# Changing a nanobody against a bacterial plasmid stabilization protein

The target is a bacterial plasmid stabilization protein. The binding site spans a strand and the faces of neighbouring helices, mixing hydrophobic and charged side chains. Binding was inferred throughout from predicted structures and was never measured.

Target sequence: MKSVPIMAYRVDLTERAARDLTRLYQTINAADSTLARAWFNGLETVILSLDEHPARGAAVPEDDTLRQLLHGRKGHRYRIIYAIDETNRVVTVLHIRHGSRDAFMPDEPA

Starting nanobody: QVQLVESGGGLVQVGGSLRLSCVVSGSSNVYYRTGWYRQAPGKRREMVADISIVDITNYAGSVKGRFTISRDNAKKTSYLQMNNVKPEDTGVYYCRLILSREYWGQGTQVTVSS

Co-folded model of the target and the binder:
């Protein structure tokens, strides 16, 4: 018996988030490493899972209007940074950033 | 409700080409991960090709250089171009779509004959 999710959302990516994912794939050498590729596929699954219960993510410390989920283990931990539009039921993924990088700045990337 | 419809299967001669299509309906998402799997009689279903939400492709070693996966997001359609087919490519080909859940088509038969 399938049920309709209470809070189903459409998940979109910004061009910046898509570039972040592509660069991450290259950075971890996922083309040539089965483990890295599996890790990357898991990341995409977490991103797509935001169509349900997106408010489960913690507030981003740098900007509490944004949410984040973490993916990975020590050394490969990344922040999935996203916004929730409750009115239109859209989740927009804005950035994929390494967890040990400098504080997130919401400025548009060049 | 999400539905997947495969088409394009059939009989093809060794060394020939065939193009499979998978049309997605019932979803408003633009970003999804999709793939093609196949199953020969008496064997497990195996991955043939997949394409990530950012268009990065991955192929089984047995089809690299011969098959190409692609996607047209505007038409909500995934394609598998099969070139230089071999007898071992015979089987039922399934389209797979991954959103929060995975979905499968009902399959399309590909038969490679000499």
């Amino acid at each position: 018996m399938k049920s309709v999710p209470i809070m189903a959302y459409r998940v979109d990516l910004t061009e910046r988030a898509a570039r972040d994912l592509t660069r991450l794939y290259q950075t971890i050498n996922a083309a040539d490493s089965t483990l890295a590729r599996a890790w990357f596929n898991g990341l995409e699954t977490v991103i797509l899972s935001l169509d349900e219960h997106p408010a489960r993510g913690a507030a981003v410390p740098e900007d509490d209007t944004l949410r984040q989920l973490l993916h990975g283990r020590k050394g490969h931990r990344y922040r999935i940074i996203y916004a929730i539009d409750e009115t239109n039921r859209v989740v927009t993924v804005l950035h994929i950033r390494h967890g040990s990088r400098d504080a997130f700045m919401p400025d548009e990337p060049a | 409700q999400v539905q997947l419809v495969e088409s394009g299967g059939g009989l093809v001669q060794v060394g020939g080409s065939l193009r499979l299509s998978c049309v997605v309906s019932g979803s408003s998402n633009v970003y999804y991960r999709t793939g093609w799997y196949r199953q020969a009689p008496g064997k497990r279903r195996e991955m043939v090709a997949d394409i990530s939400i950012v268009d990065i492709t991955n192929y089984a070693g047995s089809v690299k250089g011969r098959f190409t996966i692609s996607r047209d997001n505007a038409k909500k359609t995934s394609y598998l171009q099969m070139n230089n087919v071999k007898p071992e490519d015979t089987g039922v080909y399934y389209c797979r779509l991954i959103l929060s859940r995975e979905y499968w088509g009902q399959g399309t038969q590909v038969t490679v004959s000499s």

Numbering is sequential along each chain and follows no antibody scheme. The nanobody's CDR1 loop lay along target R10 to L13, its CDR2 met the helices around target L21 and E44, and its CDR3 reached target D51 and E52. A script chose the changes, all in the nanobody, each time working from the best design so far.

## V54A+I98T

Compared with the starting design, V54A+I98T was predicted to reduce affinity. In CDR2, V54 had rested against target A18 and L21, whereas the shorter alanine reached only L21. CDR3 position 98 stayed peripheral. Lost hydrophobic packing may have outweighed new hydrogen bonds from binder N58 to target Y25 and R37.

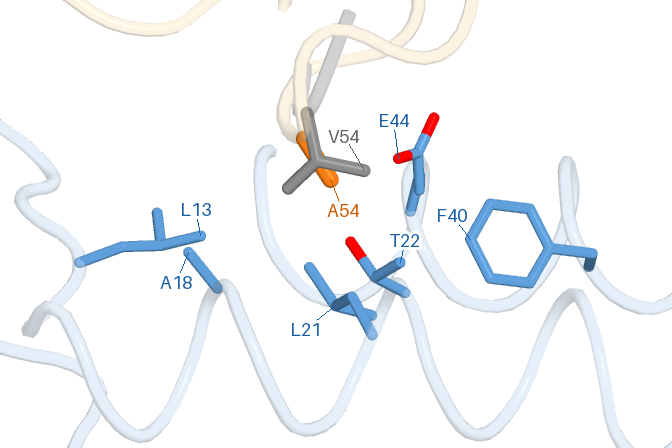
V54A near target A18 and L21, with the old side chain gray, the new one orange and target residues blue. Throughout, dashed lines are the polar contacts of just the one model drawn; only those that persist from model to model count as bonds in the text.

## S52N+V54E

The S52N+V54E design was dropped, with far worse predicted binding. It could not be placed confidently on the target. CDR2's S52 had only brushed target F40 and E44, while V54 occupied a hydrophobic patch, where a charged glutamate was probably unwelcome.

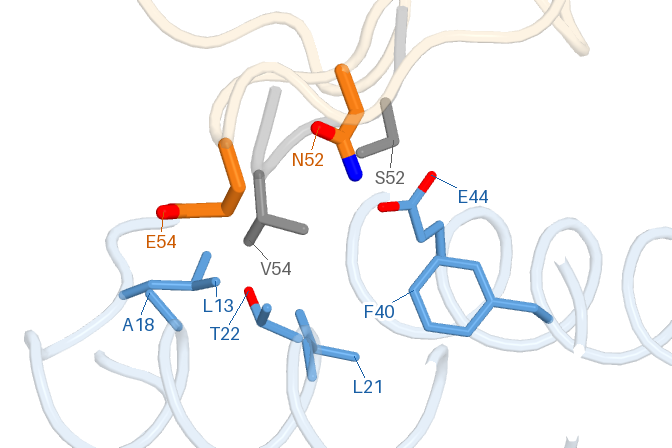
S52N+V54E laid onto the earlier design's pose, near target A18, L21, F40 and E44.

## S28G+I98L

When S28G+I98L was introduced, modelled binding was essentially unchanged. CDR1 position 28 still grazed target R10, and L98 brushed target T45 as well as L48. Both positions appeared too marginal for these changes to matter.

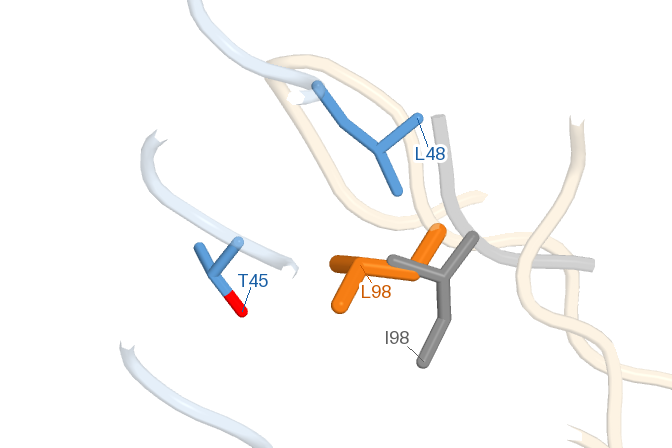
I98L beside target T45 and L48.

## V54Y+I56V

Predicted binding after V54Y+I56V moved sharply downward, and no reliable pose emerged. Tyrosine may have been too bulky for valine's place beside target A18 and L21. Shortening CDR2's I56 could also have loosened its packing against target Y25.

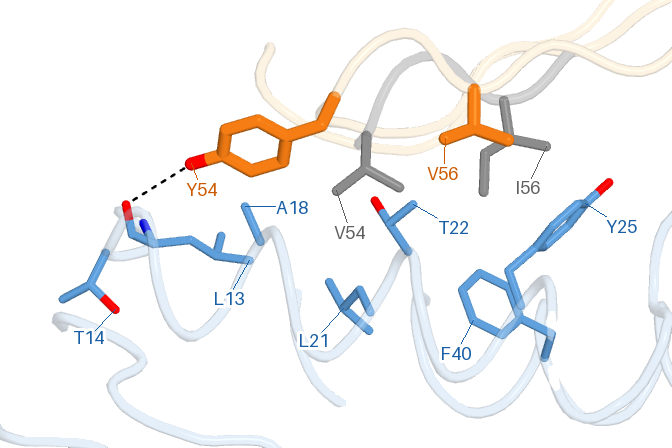
V54Y+I56V near target A18, L21 and Y25.

## T57Y+S100I

T57Y+S100I was predicted to reduce affinity greatly, leaving the binding pose uncertain. CDR2's T57 had made no consistent target contact, but CDR3's S100 had hydrogen-bonded to target D51, which isoleucine's side chain cannot do. Either change could have been responsible.

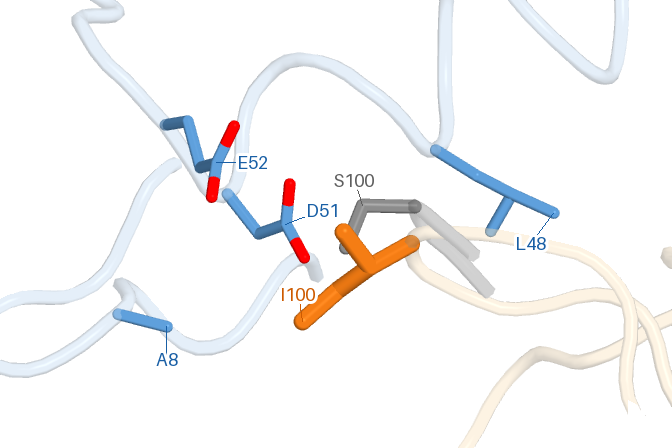
S100I near target L48, D51 and E52.

## V54Y+I98V

The V54Y+I98V design was set aside, with much weaker predicted binding. Its placement was again uncertain. Since binder I98 only grazed target L48 and had tolerated leucine, suspicion fell on the bulky Y54, shared with V54Y+I56V.

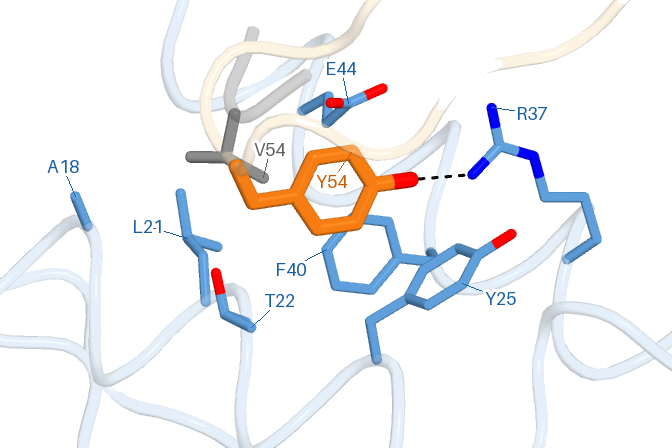
V54Y near target A18, L21 and Y25.

## S28Y+I56M

With S28Y+I56M, modelled binding stayed about the same. Y28 made no lasting target contact, while methionine, hydrophobic like isoleucine, maintained the packing against target Y25. The salt bridge from binder R101 to target E52 disappeared, suggesting it was dispensable. The starting design remained the best so far.

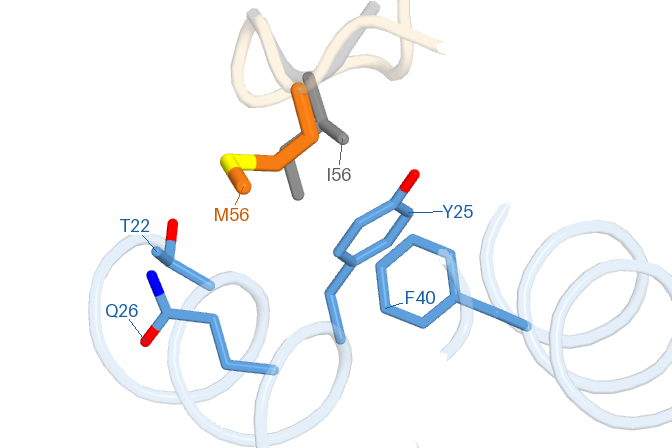
I56M beside target Y25.

## Y31F+I56R

Computed binding after Y31F+I56R fell steeply. CDR1's Y31 had lain against target D12 and L13, but phenylalanine held no consistent contact, while R56 still met target Y25. The missing hydroxyl may have helped position the ring, although the new charge at 56 could also have contributed.

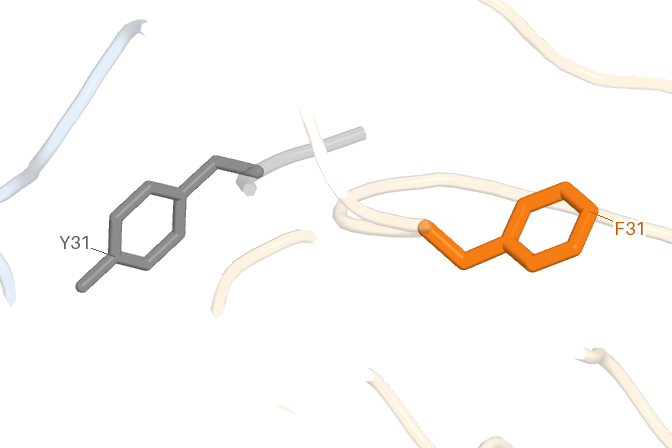
Y31F, with the old binder laid onto the new pose and no target residue close enough to draw.

## S28G+S100T

S28G+S100T was predicted to reduce affinity. G28 lost its light touch on target R10. T100 leaned on target S49 instead of hydrogen-bonding to D51, and binder R101 lost its salt bridge. Because S28G had been tolerated earlier, threonine was the likelier cause, perhaps because its branch displaced the hydroxyl.

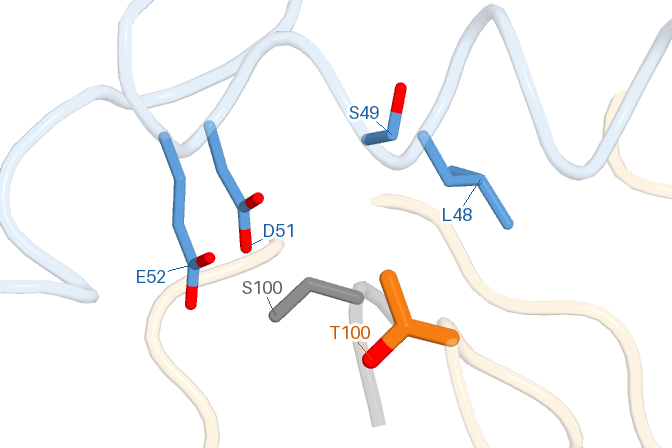
S100T near target S49, D51 and E52.

## Y31I+S100Y

The Y31I+S100Y design was dropped for weaker predicted binding. I31 exchanged contact with target D12 for V11 and L48, keeping L13. Y100 lay against target D51 without serine's hydrogen bond, and binder R101's salt bridge was lost. The new packing apparently did not compensate.

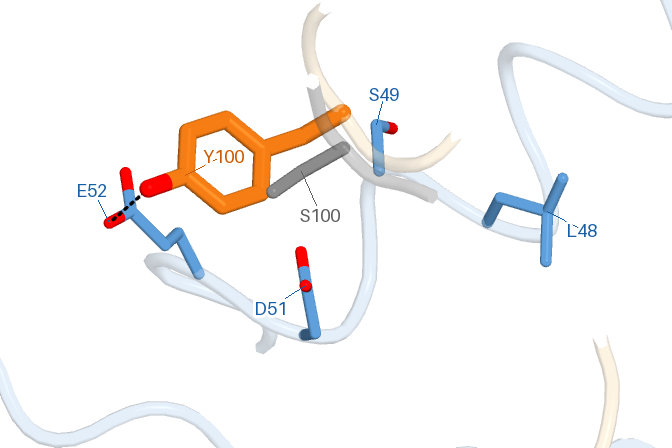
S100Y near target D51 and E52.

## V54D+L99E

When V54D+L99E was introduced, modelled binding was severely weakened, with no dependable pose. Both changes put negative charge near hydrophobic surface: V54 had met target A18 and L21, and CDR3's L99 had grazed target L48. Burying either carboxylate would probably have been costly.

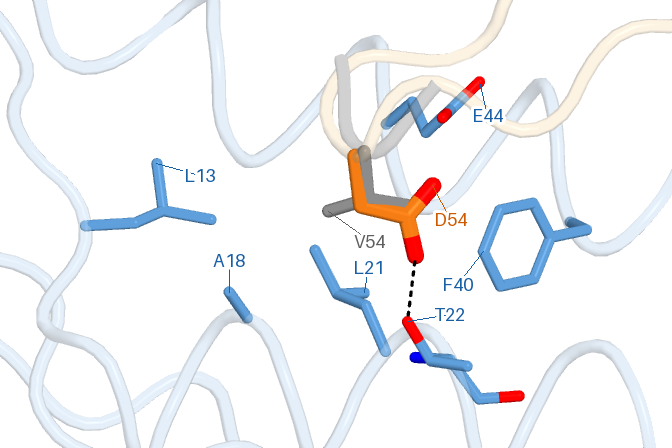
V54D near target A18 and L21.

## S28T+V54L

Predicted binding after S28T+V54L moved far downward. T28 lost touch with target R10, while L54 still met target A18 and L21. However, binder I53 lost target L13 and L21, and binder N29 lost its hydrogen bond to the target V11 backbone. Even a modestly larger side chain at 54 may have pushed its neighbours out of place.

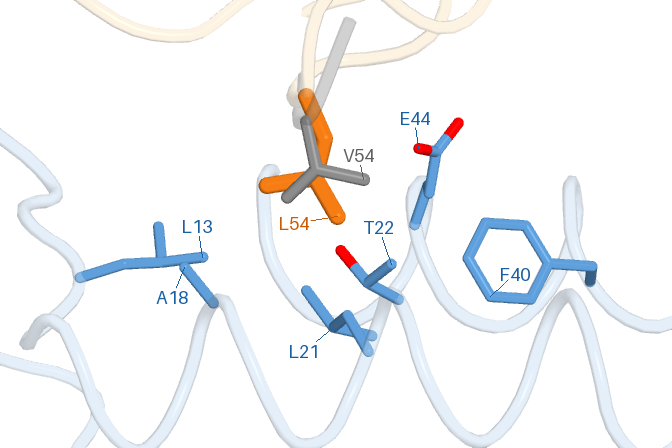
V54L near target L13, A18 and L21.

## S28D+S100P

S28D+S100P was predicted to enhance affinity and became the best design so far. D28 only grazed target R10, though their charges were complementary. P100 traded the hydrogen bond for packing against target L48, S49 and D51, and binder R33 gained contact with target E44. Binder N29's hydrogen bond and R101's salt bridge were lost. Proline may have helped by stiffening CDR3, but neither change was tested alone.

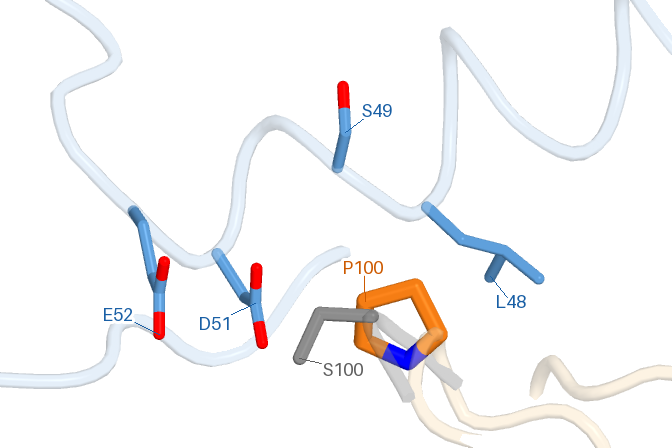
S100P beside target L48, S49 and D51.

## I53L+P100N

The I53L+P100N design brought neither gain nor loss in predicted binding and was not carried forward. CDR2's L53 kept the backbone hydrogen bond to target E44 and packing against E44, I47 and L48, but lost L13 and L21. N100 gave up target L48 and S49 while restoring a hydrogen bond to D51, and binder R33 gained target L48. These effects may have offset each other.

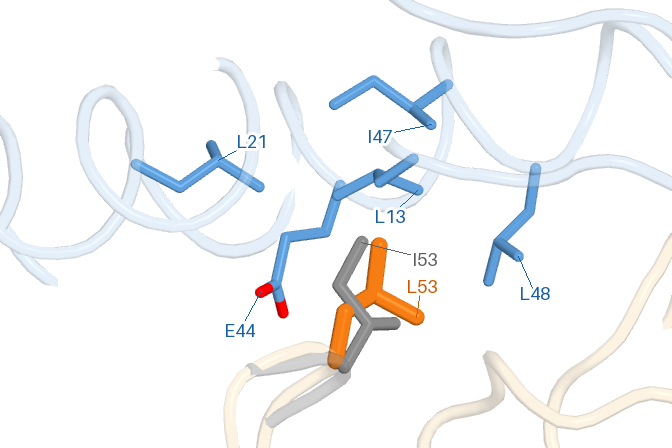
I53L among target L13, L21, E44, I47 and L48.

## R33Y+N58L

With R33Y+N58L, modelled binding was weakened. CDR1's R33 had rested on target N41 and formed a salt bridge with E44, whereas uncharged tyrosine only skimmed them. CDR2's L58 kept target R37 and added A31. Binder Y31 lost a hydrogen bond to the target L13 backbone, and binder I53 lost its packing there, suggesting a wider disturbance.

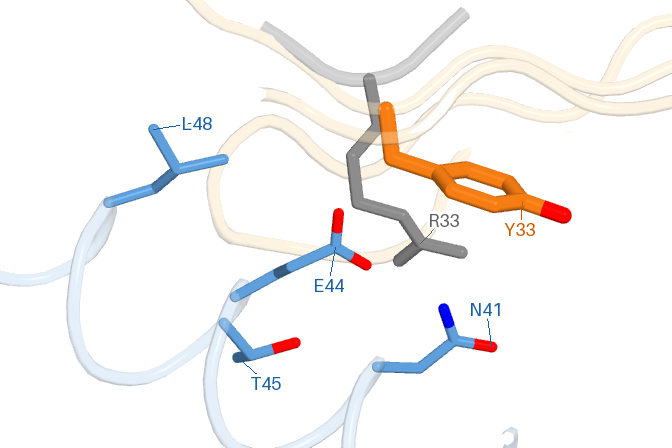
R33Y near target N41, E44 and L48.

## R33T+N58L

Computed binding after R33T+N58L dropped sharply. The short threonine only brushed target E44 and L48, losing N41 and the salt bridge, while L58 still met target R37. Both designs with N58L fared poorly, but the larger loss here suggested that reach mattered at position 33.

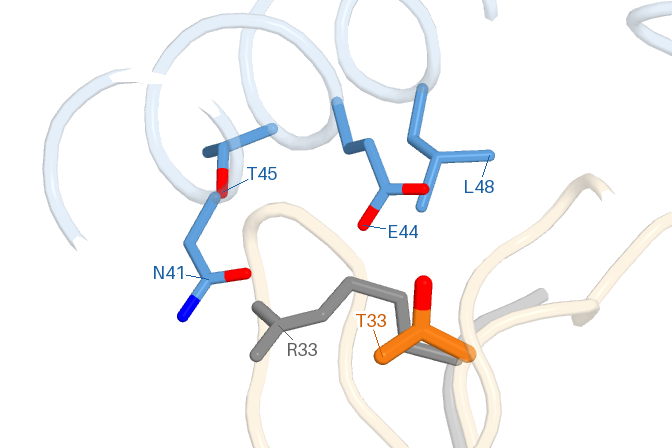
R33T near target N41, E44 and L48.

## N29Q+V30T

N29Q+V30T was predicted to enhance affinity over the best design so far and was kept. In CDR1, N29 had been only skimming target R10 and V11. The longer glutamine hydrogen-bonded to the backbone of target Y9 and V11 and packed against R10. T30 lightly touched target R10 and D12, where valine had made no consistent contact. The new hydrogen bonds plausibly explained the gain, despite the loss of binder R33's salt bridge, though the two changes were not separated.

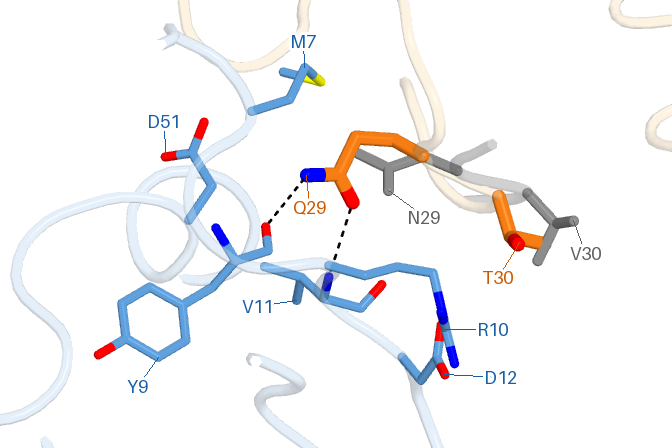
N29Q+V30T beside target Y9, R10, V11 and D12.

## The resulting design

The best design overall carried S28D+N29Q+V30T+S100P. Its predicted binding was far better than the starting design's, and its interface was modelled with confidence.

Final nanobody: QVQLVESGGGLVQVGGSLRLSCVVSGSDQTYYRTGWYRQAPGKRREMVADISIVDITNYAGSVKGRFTISRDNAKKTSYLQMNNVKPEDTGVYYCRLILPREYWGQGTQVTVSS

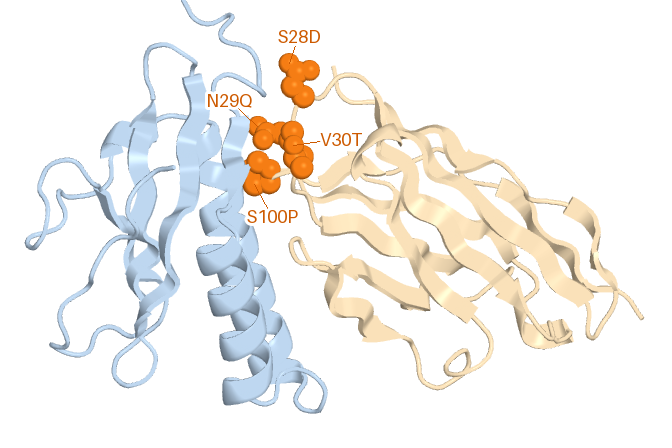
The whole final complex, with the target pale blue, the binder pale orange and side chains that differ from the start as orange spheres.

## What this target wants from a binder

The predictions favored a snug hydrophobic core, with binder I53 against target L13, L21, E44 and L48, and V54 against target A18 and L21. Leucine was tolerated at 53, but every design with a smaller, larger or charged residue at 54 fared worse. Isoleucine or methionine at 56 suited target Y25.

Around that core, they favored a long polar side chain at 29 to reach the target backbone, tyrosine at 31 against target D12 and L13, arginine at 33 near target N41, and asparagine at 58 beside target R37. Position 100 did well with compact proline, or with asparagine hydrogen-bonding to target D51, whereas designs with isoleucine, threonine or tyrosine there lost ground. Position 28 appeared permissive, and binder R101's salt bridge expendable.

Because the changes came in pairs, these preferences remain inferences. The clearest predicted hazards were altering V54 and replacing Y31 or R33.